The target is the helicase C-terminal domain of DEAD-box ATP-dependent RNA helicase 22 from Arabidopsis thaliana.

Target sequence: QVDALIEAVKNNNNTNTERTMVFANTVEAVEAVADILEKASIQCYRYHKNHKLDERANILADFRETGGVFVCTDAAARGVDVPNVSHVIQADFASSAVDFLHRIGRTARAGQYGTVTSLYTEANRDLVEAIREAVKMGQPVETAFSRKRGFRNKVKKRA

Starting minibinder, 77 residues: EIELDEDEVLVLVEVEYDGEEYTFTVKFNPDKVGQYYELDEVYIYAIRDLDGNILFLIEFKDDPGIVEKVVRYENLQ

Backbone model:
């Protein structure tokens, strides 16, 4: 997992002007990700609600101008006008369809493809497969994230 | 010479992976919610974002489930 995170950040585009966003599900996870990257000599921005608003504004402005690696929570990034990034990394797989779609929507803007790298835990394997299955069945992605859909379908069939 | 149903369009998806450029052609129906394609090198998933915009997620078979390329349908028109 640690090596996979470092490899994902270093992979593709080895340029200092590229913009990479790394999403983690909690403030604690953001700090842990940032610490791992820093120990690997990869400088990054730490962006979450525990920073004052003016500090967050300065971090965002610097990221927009300079690029680099931006490590954040979904809550802190929501509603923030982040420039197009070439690479999105899910250090924790998104726990909701809204967050999942917001994360992948940060890339591929400016007429170019984007790259999404997802770091799996065993706890998230079923969710990833549920997303794939929902799409294969022609269903919206949100079907995979909630609600024991298989259980509900089984109850309906018995009725 | 490619046959298209009335509601289908031909979509060319261009991405770079591992230093090589790929072009994939799919028959896409913009009225369907989700669409899935298995090609020789990739799986392609067409999904909708929260605003209804169409995204193609391209999963290379050499690196399954870890790295996906994202292409926006609006950028292909």

All structures and effects on binding described here were computed rather than measured.

## Step 1: Ile66Leu

The binder's Ile66 sat in a loop and shared a backbone hydrogen bond with target Ser118. Ile66Leu increased predicted affinity and became the parent. Leucine reached target Phe100 and Ile131, and binder Val67 gained contact with target Val116, although the Ser118 bond dropped out. Moving the side chain's branch away from the backbone probably suited this hydrophobic surface.

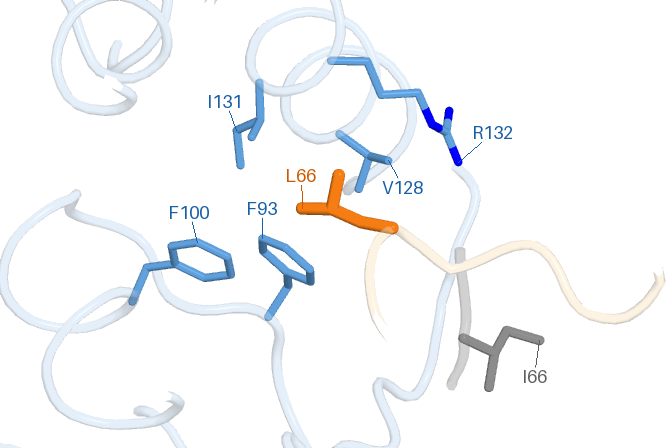
Ile66Leu near target Phe100, Val128 and Ile131, with the old side chain in gray, the new one in orange and target residues in blue. Only one of the repeated predictions is pictured each time, with dashes for its possible hydrogen bonds; a bond that most other predictions lack is treated as absent in the text.

## Step 2: Val13Pro

Val13, in a binder loop, had no lasting contact with the target. The Val13Pro variant outperformed the parent in silico and replaced it. Proline made no consistent contact either, but binder Tyr36 and Tyr43 now met target Arg132, and Leu66 regained the Ser118 backbone bond. Contacts from binder Glu16, Val33 and Ile47 to target Tyr113, Pro140 and Val135, respectively, were lost. Proline may have helped indirectly by stiffening the loop.

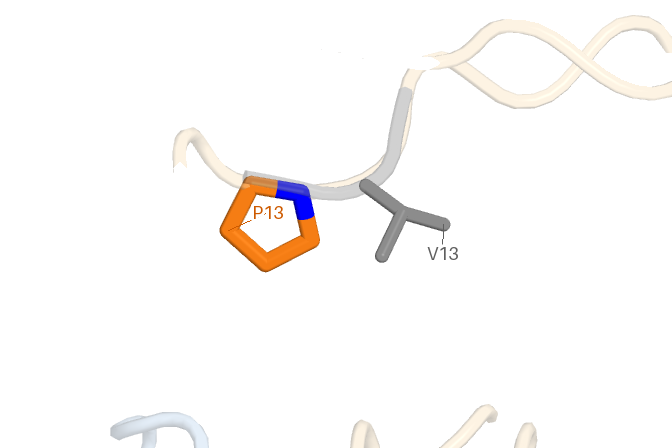
Val13Pro on the binder, with no target residue near enough to be drawn.

## Step 3: Val70Tyr

The binder's strand residue Val70 rested against target Thr107 and Ala108 and made a backbone hydrogen bond with Gly114. Val70Tyr came out far behind in the prediction. The backbone bond survived, but the ring lay against target Ile104 and Val116 instead, and binder Leu50 lost target Val98. Tyrosine was probably too large for the space valine filled.

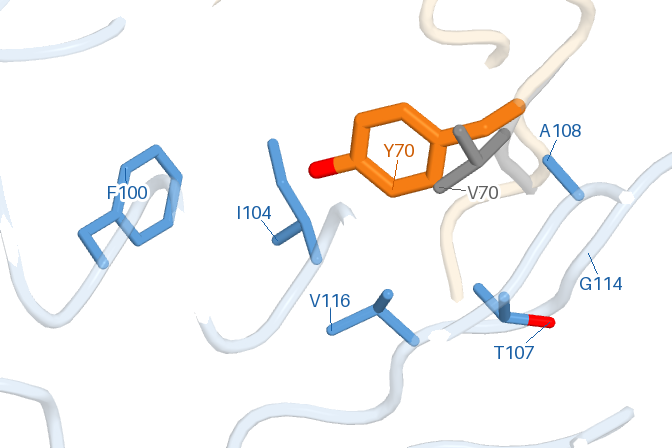
Val70Tyr among target Ile104, Thr107, Ala108, Gly114 and Val116.

## Step 4: Ile47Trp

Ile47, on a binder strand, touched target Ile104 and Val141. With Ile47Trp, predicted affinity fell sharply, and the model could not place the binder reliably. The likely problem was size: tryptophan is hydrophobic, but its rigid double ring needs much more room than isoleucine.

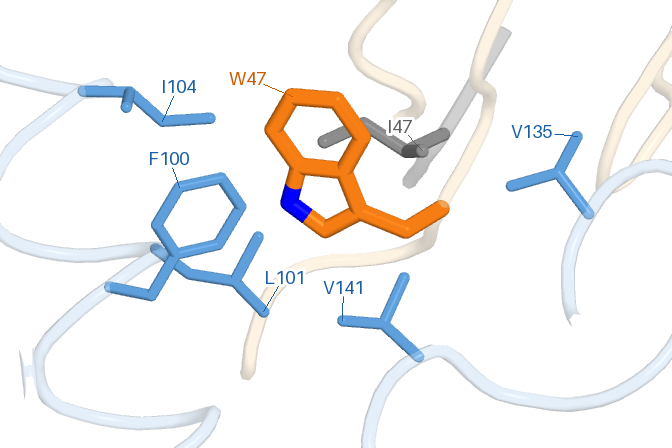
Ile47Trp overlaid on the parent's pose, near target Leu101, Ile104 and Val141.

## Step 5: Tyr45Glu

On the same binder strand, Tyr45 lay against target Arg132 and Val135. Tyr45Glu ranked much worse and gave no dependable binding arrangement. Glutamate might in principle pair with the arginine, but it probably could not replace a broad ring covering both that side chain and the nonpolar valine.

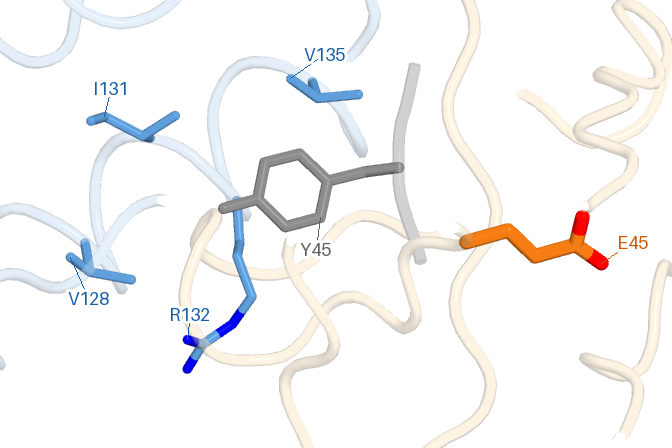
Tyr45Glu overlaid on the parent's pose, near target Ile131, Arg132 and Val135.

## Step 6: Glu59Asp and Asn75His

The binder's strand residue Glu59 formed a salt bridge with target Arg132, while its loop residue Asn75 touched target Gly111. Together, Glu59Asp and Asn75His were predicted to diminish binding greatly. The complex was too uncertain to read contacts from. Aspartate keeps the charge but may have been too short for the bridge, though the histidine could also have been responsible.

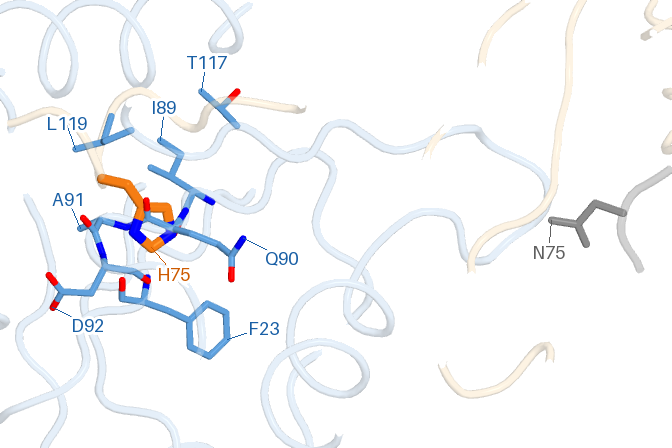
Asn75His overlaid on the parent's pose, with target Phe23, Gln90, Asp92 and Thr117.

## Step 7: Glu59Ala and Arg72Ile

Glu59Ala changed the same salt-bridging residue. It came with Arg72Ile, at a binder strand residue that hydrogen-bonded to the backbone of target Gly105, Thr107 and Ala108 while lying near the like-charged Arg109. The pair underperformed the parent in silico.

Ala59 only grazed target Arg132, and Ile72 kept just a contact with Ala108. Binder Glu68 formed a substitute salt bridge with Arg132, which may have softened the loss. Giving up the original polar interactions apparently outweighed any relief from charge repulsion, but the two mutations could not be assessed separately.

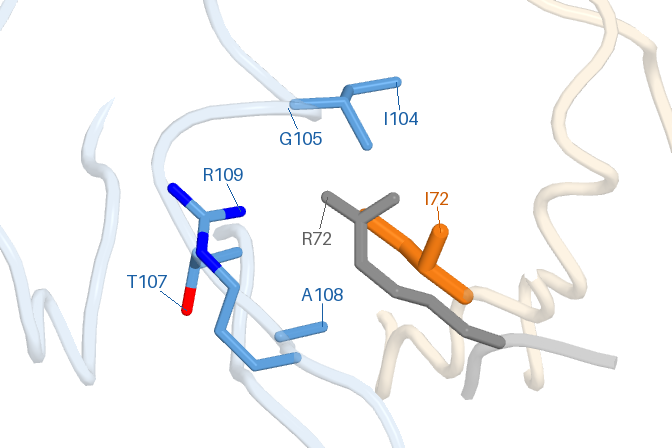
Arg72Ile beside target Gly105, Thr107, Ala108 and Arg109.

## Step 8: Tyr43Asp and Leu66Asn

The binder's Tyr43, on a strand, leaned on target Arg132. In this parent, Leu66 touched target Ser118 and Asn124 as well as making its backbone bond. Combining Tyr43Asp with Leu66Asn caused a large decrease in predicted affinity, and no trustworthy complex emerged. Each mutation traded a sizeable nonpolar surface for a short polar group, so either could have undermined the packing.

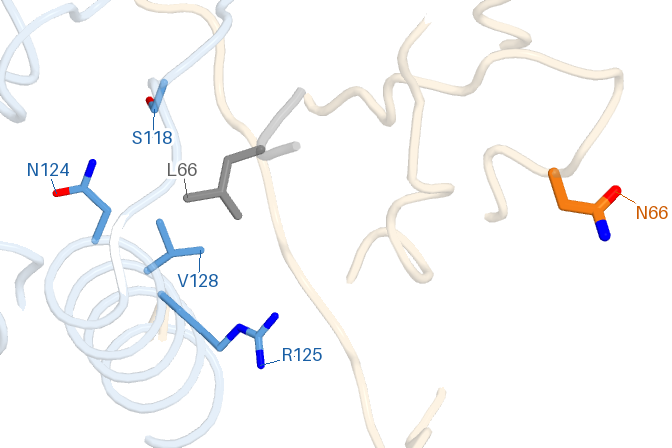
Leu66Asn overlaid on the parent's pose, near target Ser118, Asn124, Arg125 and Val128.

## Step 9: Ala46Trp and Arg48Leu

The binder's Ala46 and Arg48 flanked Ile47 and only brushed target Val135 and Leu101, respectively. The variant carrying Ala46Trp and Arg48Leu ranked far worse, and its placement on the target was uncertain. Such faint contacts did not explain the result. Because side chains alternate sides along a strand, these two probably faced away from the interface, and the mutations may have disturbed the binder's own fold.

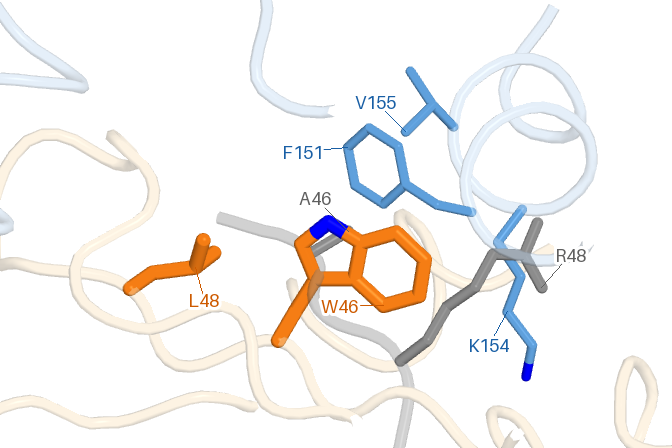
Ala46Trp and Arg48Leu with target Phe151, Lys154 and Val155.

## Step 10: Lys69Trp

Lys69, on a binder strand, lay along target Tyr113 and Thr115 and hydrogen-bonded to the latter. Lys69Trp left predicted affinity essentially unchanged, so the parent was kept. Tryptophan touched both residues without the hydrogen bond. Binder Glu16 and Arg72 also lost bonds to target Tyr113 and Ala108, and Asn75 left target Gly111. The position seemed to tolerate a large ring, whose packing may have offset those losses.

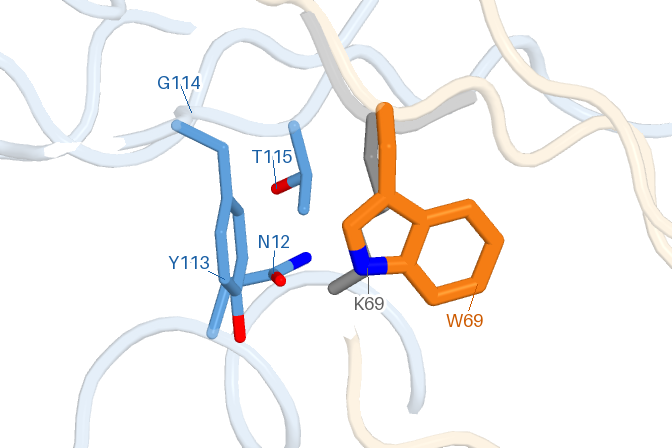
Lys69Trp beside target Asn12, Tyr113, Gly114 and Thr115.

## Step 11: Ile47Phe

Ile47Phe put a single aromatic ring in place of the binder isoleucine that touched target Ile104 and Val141. It underperformed by a wide margin in silico. Phenylalanine kept both partners and added target Phe100 and Leu101, so touching more residues did not mean a better fit. As with tryptophan, a bulky, rigid side chain probably sat poorly in this hydrophobic patch.

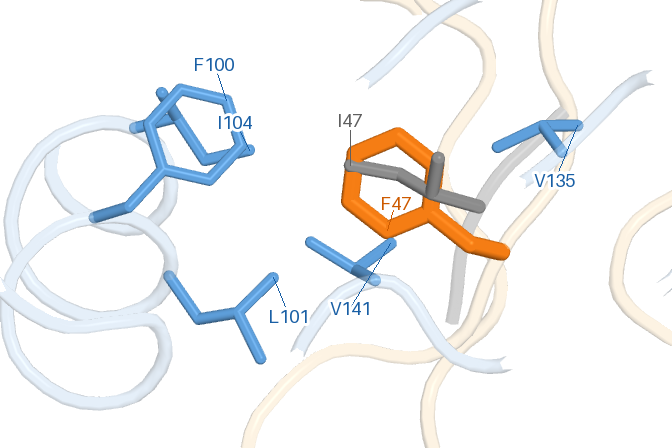
Ile47Phe among target Phe100, Leu101, Ile104 and Val141.

## Step 12: Pro64Trp

Pro64, in the binder loop leading to Leu66, made only glancing contact with target Tyr120. Predicted affinity dropped steeply with Pro64Trp, and the model found no convincing way to dock the binder. The lost contact seemed too small to account for this. More likely, proline's constrained backbone helped shape the loop.

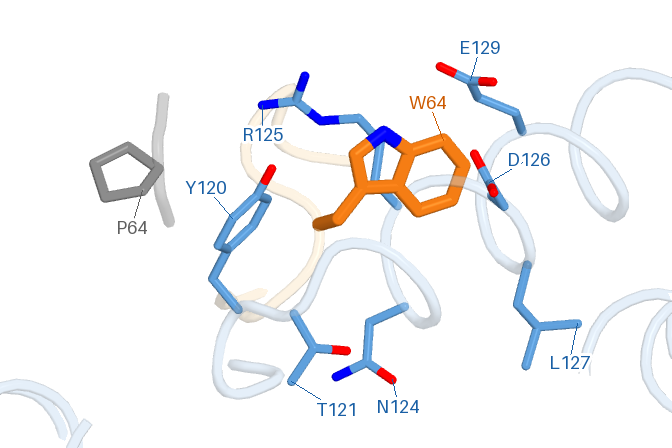
Pro64Trp overlaid on the parent's pose, near target Tyr120, Thr121, Asn124 and Arg125.

## Step 13: Leu66Asp

Leu66Asp, on its own, changed the binder leucine that touched target Ser118 and Asn124 and shared a backbone bond with Ser118. It finished far behind in the prediction, with no reliable complex. Partly burying a carboxylate where leucine had been would be costly. That fitted the earlier asparagine variant and suggested a need for nonpolar packing, even among polar neighbors.

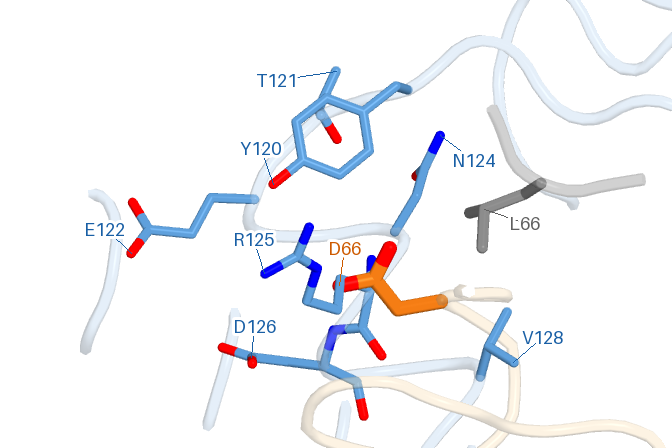
Leu66Asp overlaid on the parent's pose, near target Tyr120, Asn124, Arg125 and Val128.

## Step 14: Tyr36Phe and Glu68Lys

Both mutations fell on binder strands: Tyr36 touched target Arg132 and Lys136, and Glu68 made a backbone hydrogen bond with target Val116. Tyr36Phe with Glu68Lys was predicted to diminish binding. Those contacts all survived, and Phe36 added target Val135. Binder Pro13 gained a bond to target Tyr113 as Glu16 lost one. The contacts gave no clear explanation, though a lysine within reach of target Arg132 may have been unfavorable.

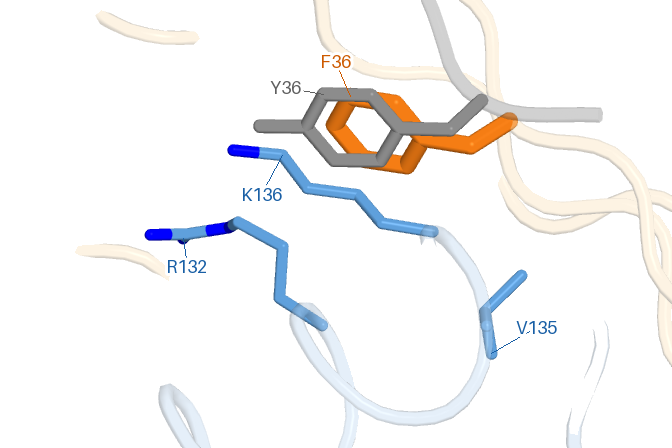
Tyr36Phe beside target Arg132, Val135 and Lys136.

## Step 15: Val15Ala

The binder's strand residue Val15 sat against target Tyr113. Trimming it with Val15Ala made the design rank much worse and left the binding arrangement unresolved. Alanine offers less surface to the tyrosine ring and favors strands less than valine does, so both packing and local structure may have suffered.

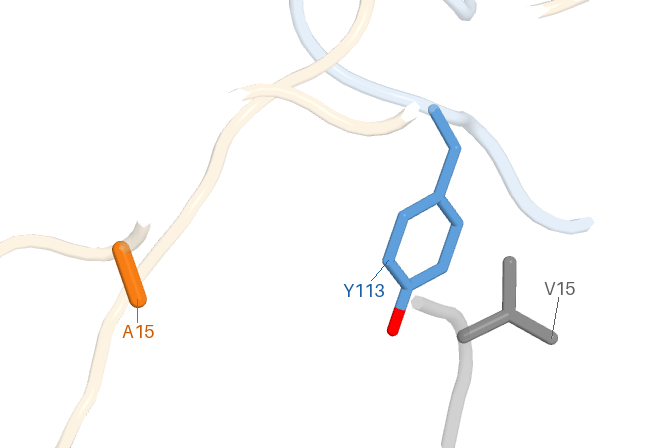
Val15Ala overlaid on the parent's pose, next to target Tyr113.

## Step 16: Leu66Phe

Leu66Phe placed an aromatic ring at the binder loop position touching target Ser118 and Asn124. Predicted affinity decreased, though less than with aspartate. Phenylalanine kept the backbone bond and contact with Ser118 but exchanged Asn124 for target Val128. Since isoleucine had also trailed leucine, shape appeared to matter here as well as hydrophobicity.

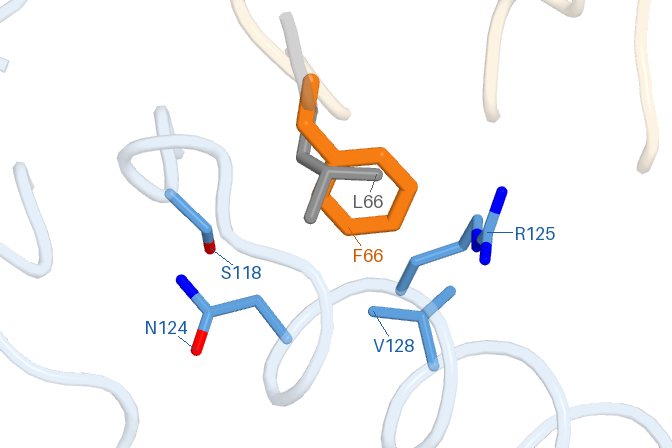
Leu66Phe near target Ser118, Asn124, Arg125 and Val128.

## Step 17: Pro64Ile

Pro64Ile replaced the binder proline that skimmed target Tyr120. The variant came out far behind the parent in the prediction. Isoleucine found no lasting partner, the binder shifted on the target, and its Tyr36 and Tyr45 both lost target Arg132. Together with the tryptophan result, this suggested that proline held the loop in a shape that positioned the wider interface.

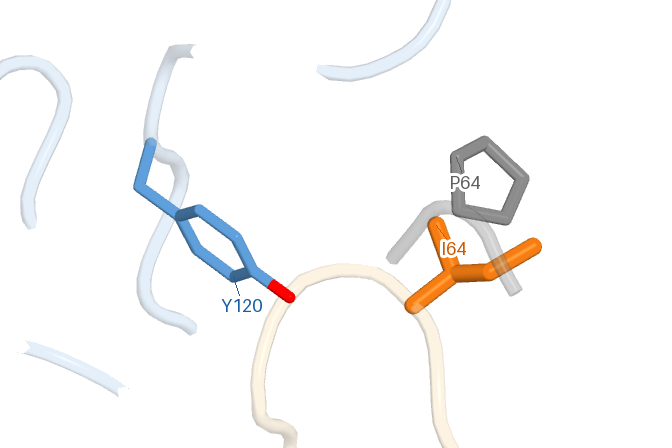
Pro64Ile next to target Tyr120.

## Step 18: Val15Ile and Lys69Tyr

The binder's Val15 and Lys69 both touched target Tyr113, and Lys69 also contacted and hydrogen-bonded to target Thr115. Val15Ile with Lys69Tyr was predicted to boost binding, and this design became the parent. Ile15 stayed against Tyr113, while Tyr69 lay on Tyr113 and Thr115. The Thr115 hydrogen bond disappeared, as did binder Arg72's bond to target Ala108. Fuller packing around Tyr113 plausibly outweighed these losses, but neither mutation was tested alone.

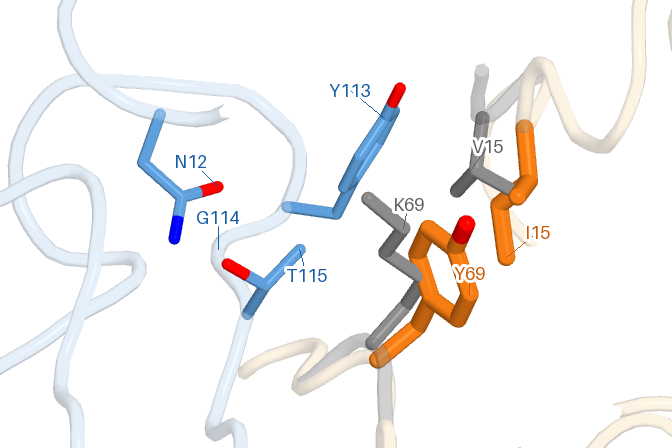
Val15Ile and Lys69Tyr around target Asn12, Tyr113, Gly114 and Thr115.

## Step 19: Asp49Ser

Asp49, on a binder strand, had only marginal contact with target Leu101. Asp49Ser ranked about level with the parent and was not carried forward. Serine made no persistent target contact, suggesting that neither side chain contributed much to the interface.

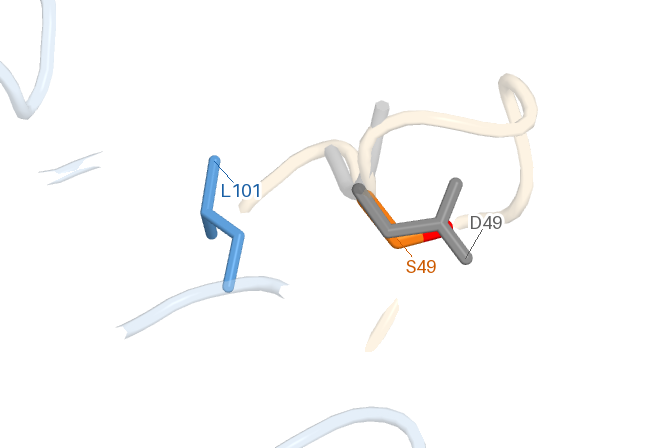
Asp49Ser near target Leu101.

## What the target wants from a binder

The best design came from step 18 and carried Val13Pro, Val15Ile, Ile66Leu and Lys69Tyr. It ranked far better than the starting design, with a confidently predicted interface.

Final sequence: EIELDEDEVLVLPEIEYDGEEYTFTVKFNPDKVGQYYELDEVYIYAIRDLDGNILFLIEFKDDPGLVEYVVRYENLQ

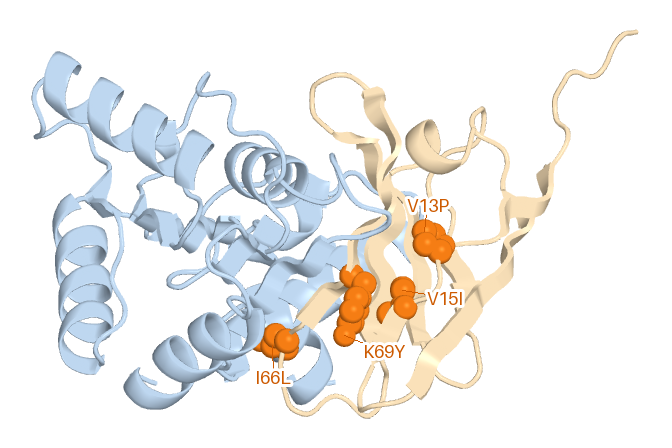
The final complex, with the target in pale blue, the binder in pale orange and side chains changed from the start as orange spheres.

The predictions favor a binder that pairs with the target's exposed strand, through backbone hydrogen bonds from binder residues 66, 68 and 70 to target Ser118, Val116 and Gly114. Side chains along this edge need to fit closely, with leucine at 66 and a compact valine at 70. Around target Tyr113, they favor isoleucine at binder position 15 together with tyrosine at 69.

The target's hydrophobic patch of Val98, Leu101, Ile104 and Val141 appears to suit aliphatic residues: the binder's Ile47, along with the unvaried Leu50, Leu55 and Leu57. Target Arg132 is best met by binder Tyr36, Tyr43 and Tyr45 plus a salt bridge from Glu59, while binder Arg72 bonds to the backbone of target Gly105 and Thr107. Of these, only Tyr45 was tested alone. Prolines are favored at binder positions 13 and 64, probably for loop shape.

The predictions argue against aromatic rings at binder positions 47, 66 and 70, negative charge at 45 or 66, shrinking residue 15, and replacing Pro64.